User: Which surface does this minibinder cover on its target, a post-transcriptional regulator from Thermobacillus?

Target: MTEDELNAMIENLCQSKAEEFRMLGYEDVTGRDIWECVSENYHKTGQPPLHRVVNDILSLKVTQFMNYVTLGAYRGMRF

Starting binder: MSKEEQDLAILKLLIDIHRLMIKGKGADTSEVIEILREAQKIAEDNPEFAEVIAKLERQFLNEYLKQ

In silico complex, binder last:
């Protein structure tokens, strides 16, 4: 089994989570958006064990995600 | 089954469960339960993944019992 197969499955899980949020009415959510949100702290701490990554994705609440998107928009705003 | 093969099998099953759960009323309850039991069997010697599966099962049962 290669690391590429595992990464593809994580992407599939993120796509499934994005669909959850789209069904709640947040129509522009992609799997990439989910991953960027969940993995924000992994940059500093290193990627945790797989079971933790999976739990982070499945347990992500739409309010946590929307806070992340809102803060990202402020950081990317041109002034 | 190697550790990597176990992880991939569990992850595939969790993706299947989640996709069924988000269909809501259209979800086949017996299919979700069967897949949960299969994932639990594979994870019986993996307590960290077993806890993730148990959490998802609790979420499913709570949402299934709601109207």
């Amino acid at each position: 089994m290669t690391e590429d197969e595992l990464n593809a499955m994580i992407e599939n899980l993120c796509q499934s989570k994005a669909e959850e949020f789209r069904m709640l009415g947040y129509e522009d959510v992609t799997g990439r958006d989910i991953w960027e949100c969940v993995s924000e702290n992994y940059h500093k701490t290193g990627q945790p064990p797989l079971h933790r990554v999976v739990n982070d994705i499945l347990s992500l609440k739409v309010t946590q995600f929307m806070n992340y998107v809102t803060l990202g928009a402020y950081r990317g705003m041109r002034f | 089954m190697s550790k990597e093969e176990q992880d991939l099998a569990i992850l595939k099953l969790l993706i299947d469960i989640h996709r069924l759960m988000i269909k809501g009323k259209g979800a086949d309850t017996s299919e979700v339960i069967e897949i949960l039991r299969e994932a639990q069997k594979i994870a019986e010697d993996n307590p960290e993944f077993a806890e993730v599966i148990a959490k998802l099962e609790r979420q499913f049962l709570n949402e299934y019992l709601k109207q």

Advisor: Binder helix 1 lies along the target's Met1 to Met23 stretch, and helices 1 and 3 share a second patch, from target Leu50 to Leu58. All structures and binding outcomes here are computer predictions, not measurements.

User: How does the first trial, with binder mutations p.Glu5Ala, p.Arg19Ala, p.Ile22Phe and p.Phe49Leu, rank against the start?

Advisor: Far below in predicted binding, with no reliable pose. Originally, Glu5 touches target Met1, Arg19 hydrogen-bonds to target Asn12's backbone, Ile22 meets target Glu19, Glu20 and Met23, and Phe49 covers target Leu50, His51 and Val54. Disturbing any of these could matter.

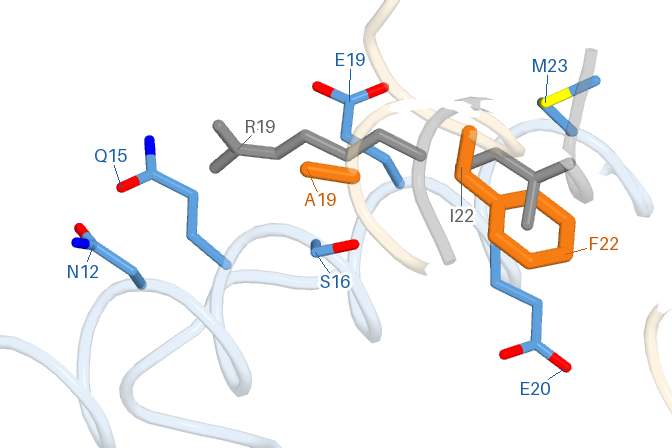
Mutations p.Ile22Phe and p.Arg19Ala (old side chains gray, new orange) near target Asn12, Glu20 and Met23 (blue). Dashes in these pictures mark polar contacts in a single prediction; the description keeps to bonds found in a majority of the models.

User: Do p.Glu4Asn, p.Leu14Ile, p.Phe49Arg and p.Lys55Glu gain affinity?

Advisor: No, predicted affinity falls sharply, and the placement is uncertain. Arg49 would bring charge against the target's nonpolar Leu50 and Val54, one plausible cost.

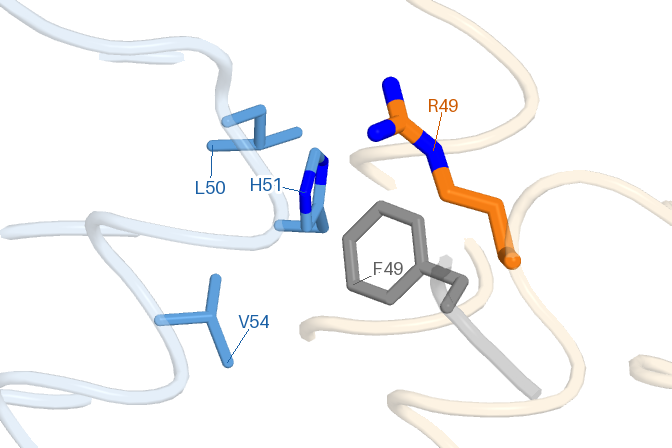
Mutation p.Phe49Arg, overlaid on the earlier pose, near target Leu50, His51 and Val54.

User: True or false: p.Glu4Trp, p.Asp7Leu, p.His18Asp and p.Lys55His together outperform the start.

Advisor: False, they are predicted to underperform badly, without a dependable pose. Binder His18 hydrogen-bonds to target Ser16 and Glu20, whereas aspartate may repel that glutamate.

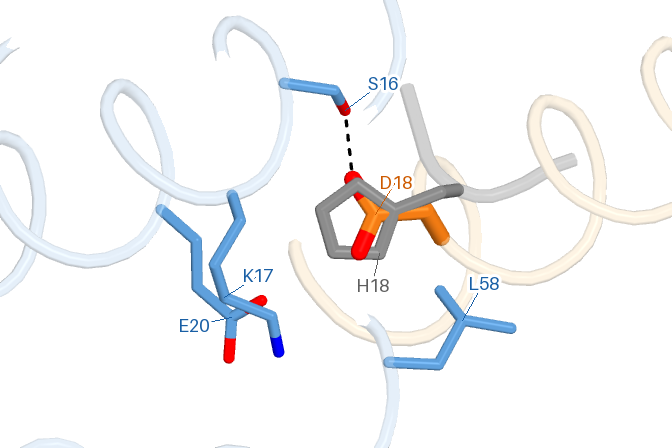
Mutation p.His18Asp near target Ser16 and Glu20.

User: Do p.Leu11Val, p.His18Ser, p.Glu48His and p.Phe49Leu hurt binding?

Advisor: Yes, modelled binding suffers greatly, and no clear pose emerges. Smaller side chains at binder positions 11, 18 and 49 may leave gaps along both target helices.

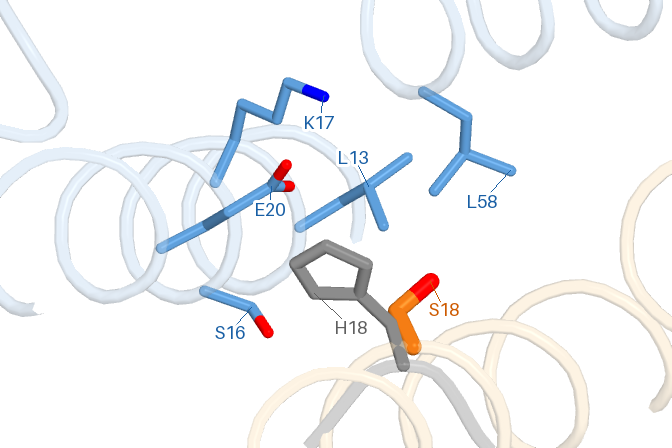
Mutation p.His18Ser, overlaid on the earlier pose, near target Ser16 and Glu20.

User: Where does p.His18Asn with p.Phe49Val rank?

Advisor: Far below the start in predicted binding, with its placement unresolved. Both binder rings disappear, so lost hydrogen bonding, lost packing or both could be responsible.

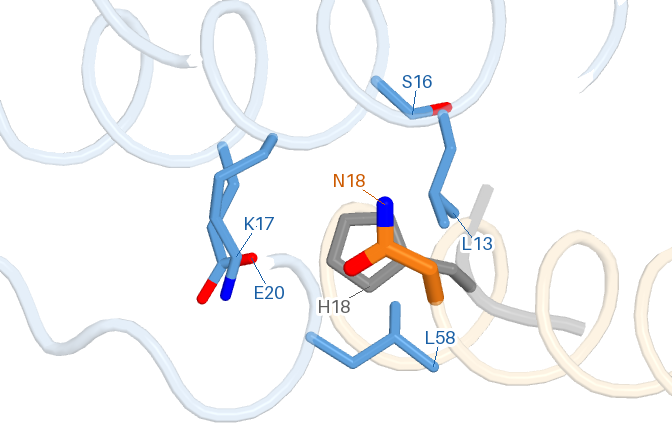
Mutation p.His18Asn near target Ser16, Lys17 and Glu20.

User: Do p.Ile22Val and p.Glu48Gly raise affinity?

Advisor: Yes, predicted affinity improves, making this the best design so far. Val22 keeps target Glu19 and Glu20 but releases Met23, Gly48 only grazes target His51 where glutamate packed, and binder Leu8 gains target Met9. These contacts do not readily explain the improvement.

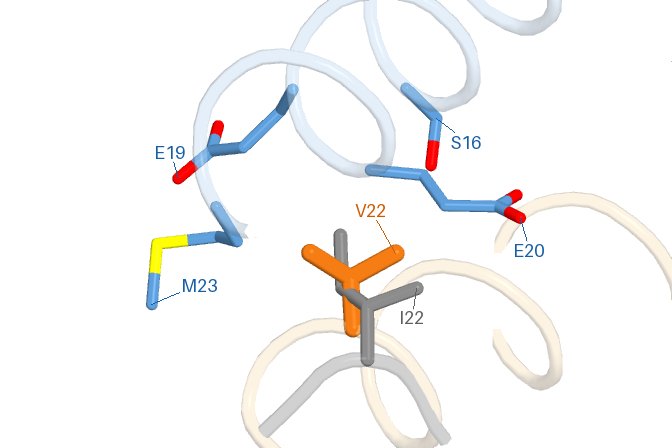
Mutation p.Ile22Val near target Glu19, Glu20 and Met23.

User: True or false: adding p.Glu4Trp and p.Val52Ala beats that design.

Advisor: False, expected binding is much weaker. Trp4 packs against target Met1, Thr2 and Leu6, where glutamate only brushed Met1. However, Ala52 gives up valine's packing against target His51 and Asn55, which may outweigh the extra contact at the edge.

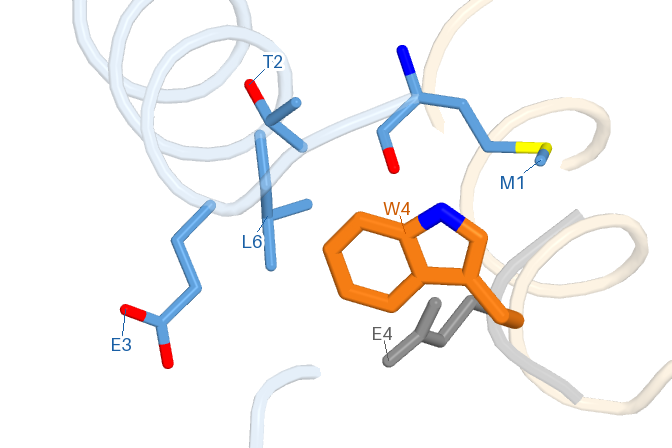
Mutation p.Glu4Trp near target Met1, Thr2 and Leu6.

User: Are p.Leu8Lys, p.Lys12His, p.Phe49Gln and p.Lys55Arg harmful?

Advisor: Yes, predicted binding drops steeply, with no trustworthy pose. Binder Leu8 and Phe49 cover nonpolar surface, including target Leu6 and Leu50 respectively, which polar replacements probably suit less well.

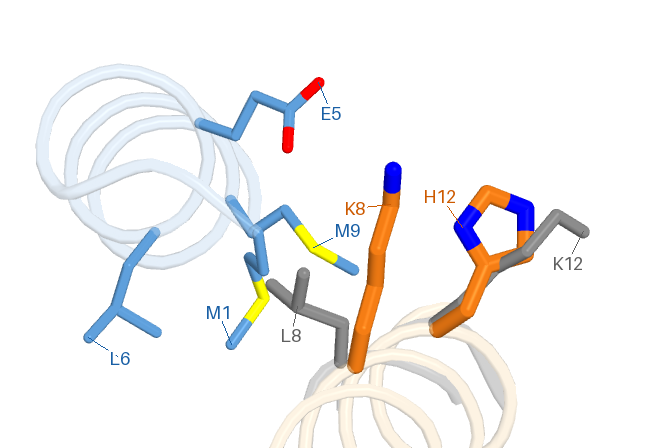
Mutations p.Leu8Lys and p.Lys12His near target Glu5, Leu6 and Met9.

User: How does p.Leu8Gln with p.Lys55Thr rank?

Advisor: About level in predicted binding, so neither is kept. Gln8 retains target Met1 and Met9 but loses Glu5 and Leu6, and binder Lys12 loses its packing against Met9. Thr55, like lysine, only skims target Asn55. The lost contacts appear dispensable.

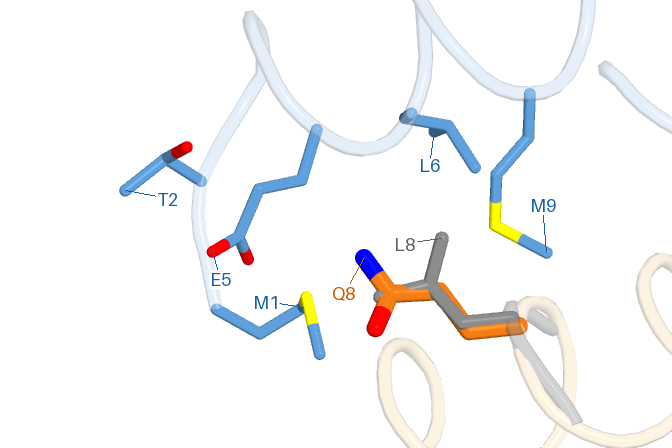
Mutation p.Leu8Gln near target Met1, Leu6 and Met9.

User: Is p.Leu8Met with p.Leu11Phe a gain in affinity?

Advisor: Yes, computed affinity rises, and both carry forward. Met8 keeps leucine's partners. Phe11 retains target Met9 and Val54 and adds Leu6, Ile10, Leu13 and Leu50, while binder Asp7 loses Leu50. The larger ring plausibly fills a hydrophobic pocket between the target helices, though this trial does not isolate it.

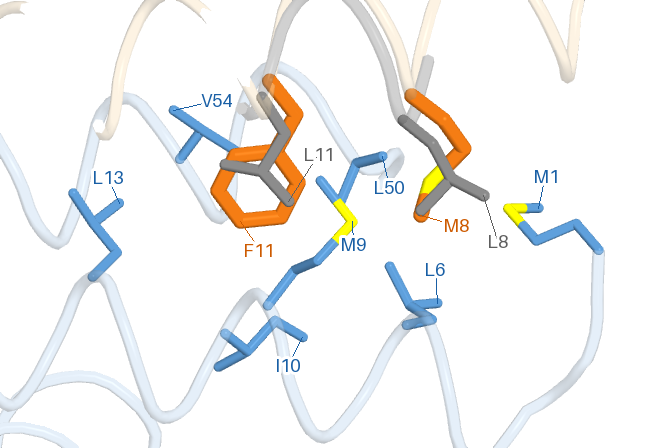
Mutations p.Leu11Phe and p.Leu8Met near target Leu6, Met9, Ile10, Leu13 and Leu50.

User: True or false: p.His18Asn with p.Glu63Gln outperforms the best design so far.

Advisor: False, it is predicted to do far worse, with no settled pose. Binder Glu63 has no stable target contact, so suspicion falls on position 18. Asparagine may be too short to reproduce histidine's hydrogen bonds and packing.

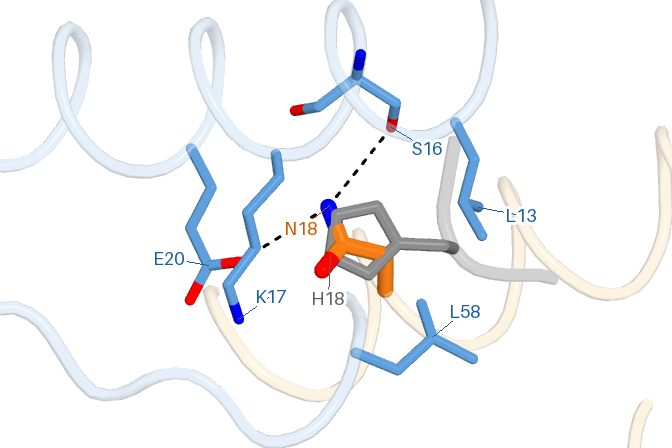
Mutation p.His18Asn near target Ser16, Glu20 and Leu58.

User: Do p.Phe49Ser and p.Glu63Lys hurt?

Advisor: Yes, modelled binding is far poorer and the pose uncertain. With binder position 63 outside the interface, the likelier cause is small, polar Ser49 leaving target Leu50 and Val54 uncovered.

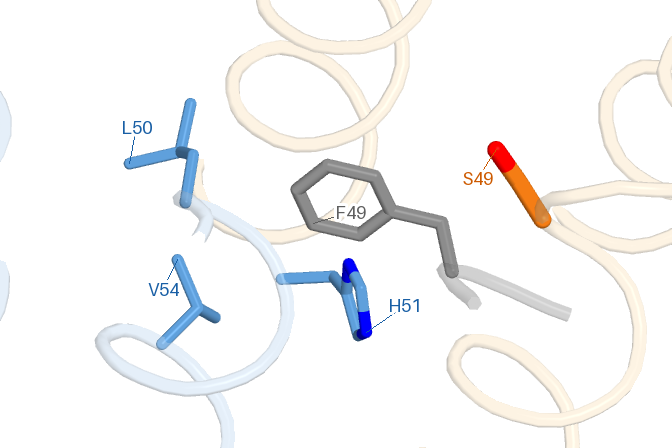
Mutation p.Phe49Ser, overlaid on the earlier pose, near target Leu50, His51 and Val54.

User: Where do p.Lys12Arg, p.Thr29Ala, p.Leu36Phe and p.Gln59Arg together rank?

Advisor: Above the best design so far in predicted binding, so all four stay. Where glutamine hardly reached the target, Arg59 forms a salt bridge with target Glu20, perhaps outweighing the like charge of nearby target Lys17. Arg12 touches target Met9 more lightly than lysine did. Positions 29 and 36, in binder helix 2, make no lasting target contact but could contribute indirectly.

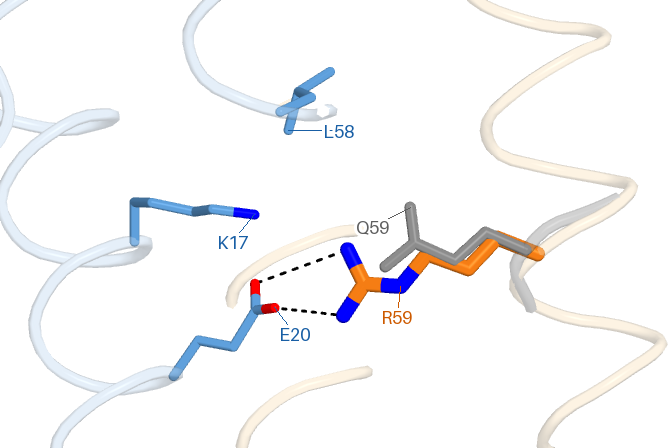
Mutation p.Gln59Arg near target Lys17, Glu20 and Leu58.

User: Do p.Gly48Tyr and p.Leu56Tyr increase affinity?

Advisor: No, predicted affinity is greatly reduced. Tyr48 and Tyr56 turn glancing contacts into packing against target His51 and Leu58 respectively, and binder Arg59 gains a hydrogen bond to that leucine's backbone. The added contacts leave the decline unexplained.

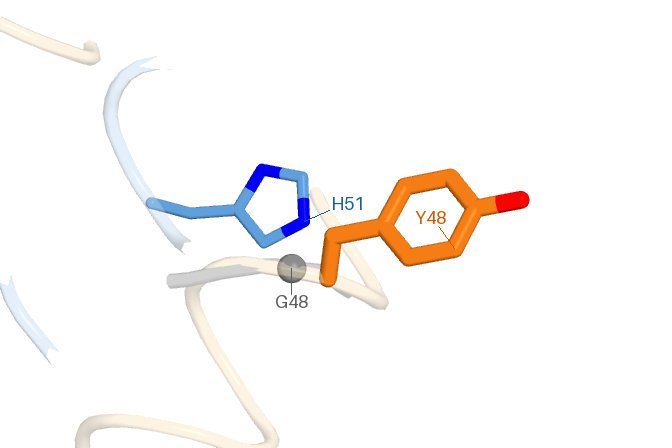
Mutation p.Gly48Tyr near target His51.

User: True or false: p.Phe11Tyr with p.Arg59Ser beats the best design so far.

Advisor: False, computed binding falls far short, with no convincing pose. Tyr11 would put a hydroxyl into a nonpolar pocket, and Ser59 cannot form the salt bridge. Either could be costly.

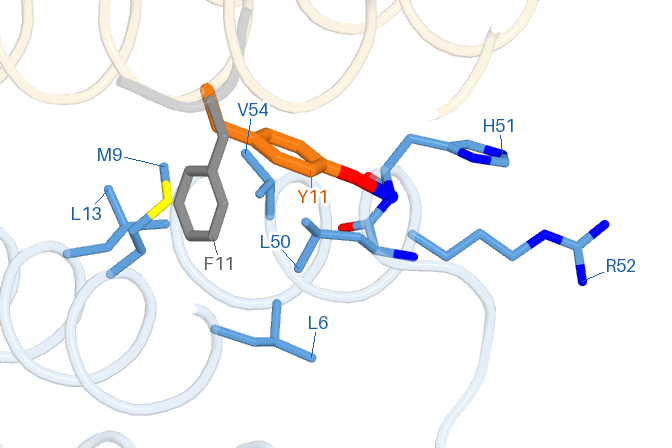
Mutation p.Phe11Tyr near target Leu6, Met9, Leu13 and Val54.

User: Do p.Leu14Pro and p.Gly48Phe impair binding?

Advisor: Yes, predicted binding weakens severely, and the placement is unclear. Both original residues only brush the target. Proline, lacking a backbone amide hydrogen, may disrupt binder helix 1, while Phe48 adds bulk beside target His51.

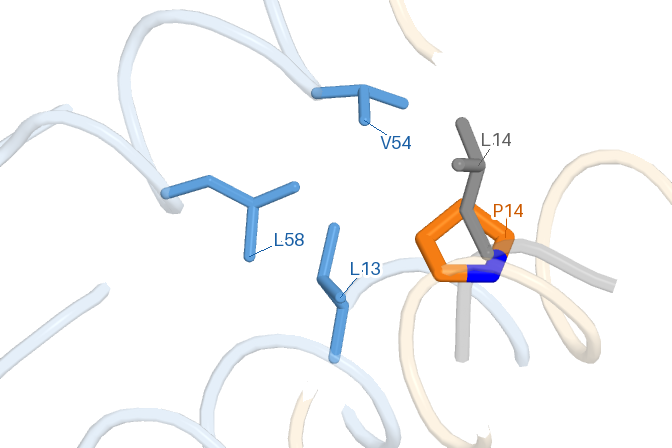
Mutation p.Leu14Pro near target Leu13, Val54 and Leu58.

User: How does p.Arg19Tyr with p.Phe49Asn rank?

Advisor: Far below the best design so far in expected binding, without a reliable pose. Binder Arg19 by now only grazes target Asn12, Gln15 and Ser16, so losing Phe49's packing seems the likelier cause.

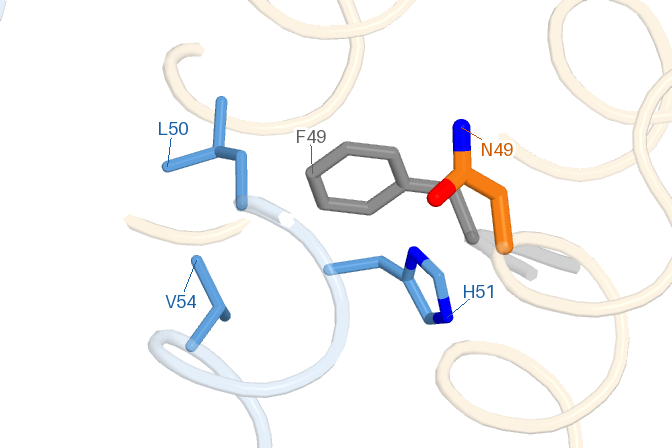
Mutation p.Phe49Asn near target Leu50, His51 and Val54.

User: Which design is best overall?

Advisor: The one combining p.Leu8Met, p.Leu11Phe, p.Lys12Arg, p.Ile22Val, p.Thr29Ala, p.Leu36Phe, p.Glu48Gly and p.Gln59Arg. Its predicted binding is far better than the start's, with a confidently modelled interface.

Final binder: MSKEEQDMAIFRLLIDIHRLMVKGKGADASEVIEIFREAQKIAEDNPGFAEVIAKLERRFLNEYLKQ

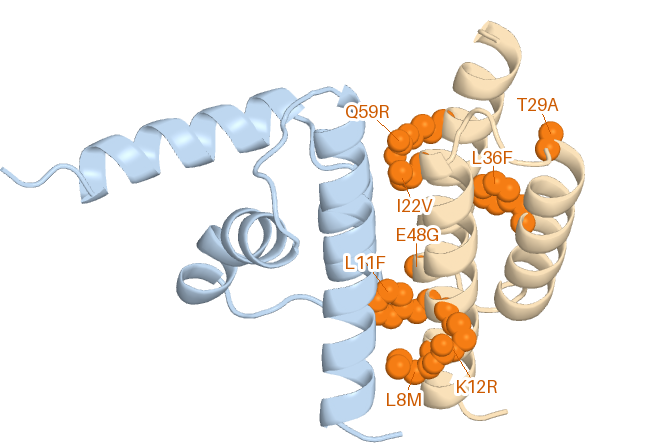
The final complex, with the target pale blue, the binder pale orange and side chains differing from the start as orange spheres.

User: What does this target want from a binder?

Advisor: The predictions favor a hydrophobic center, with binder Phe11 between the target helices, Ile15 against target Met9 and Leu13, Phe49 over target Leu50, His51 and Val54, and Val52 against target His51 and Asn55. Beside it, they favor polar partners for target Glu20: binder His18 for hydrogen bonding and Arg59 for a salt bridge. Binder Met8 and Val22 cover the edges, where position 8 seems tolerant.

They disfavor designs that replace binder His18 or Phe49, shrink Val52, add a hydroxyl at position 11, put proline in helix 1, or place aromatic rings at positions 48 and 56. Because every trial combines mutations, each of these preferences remains an inference.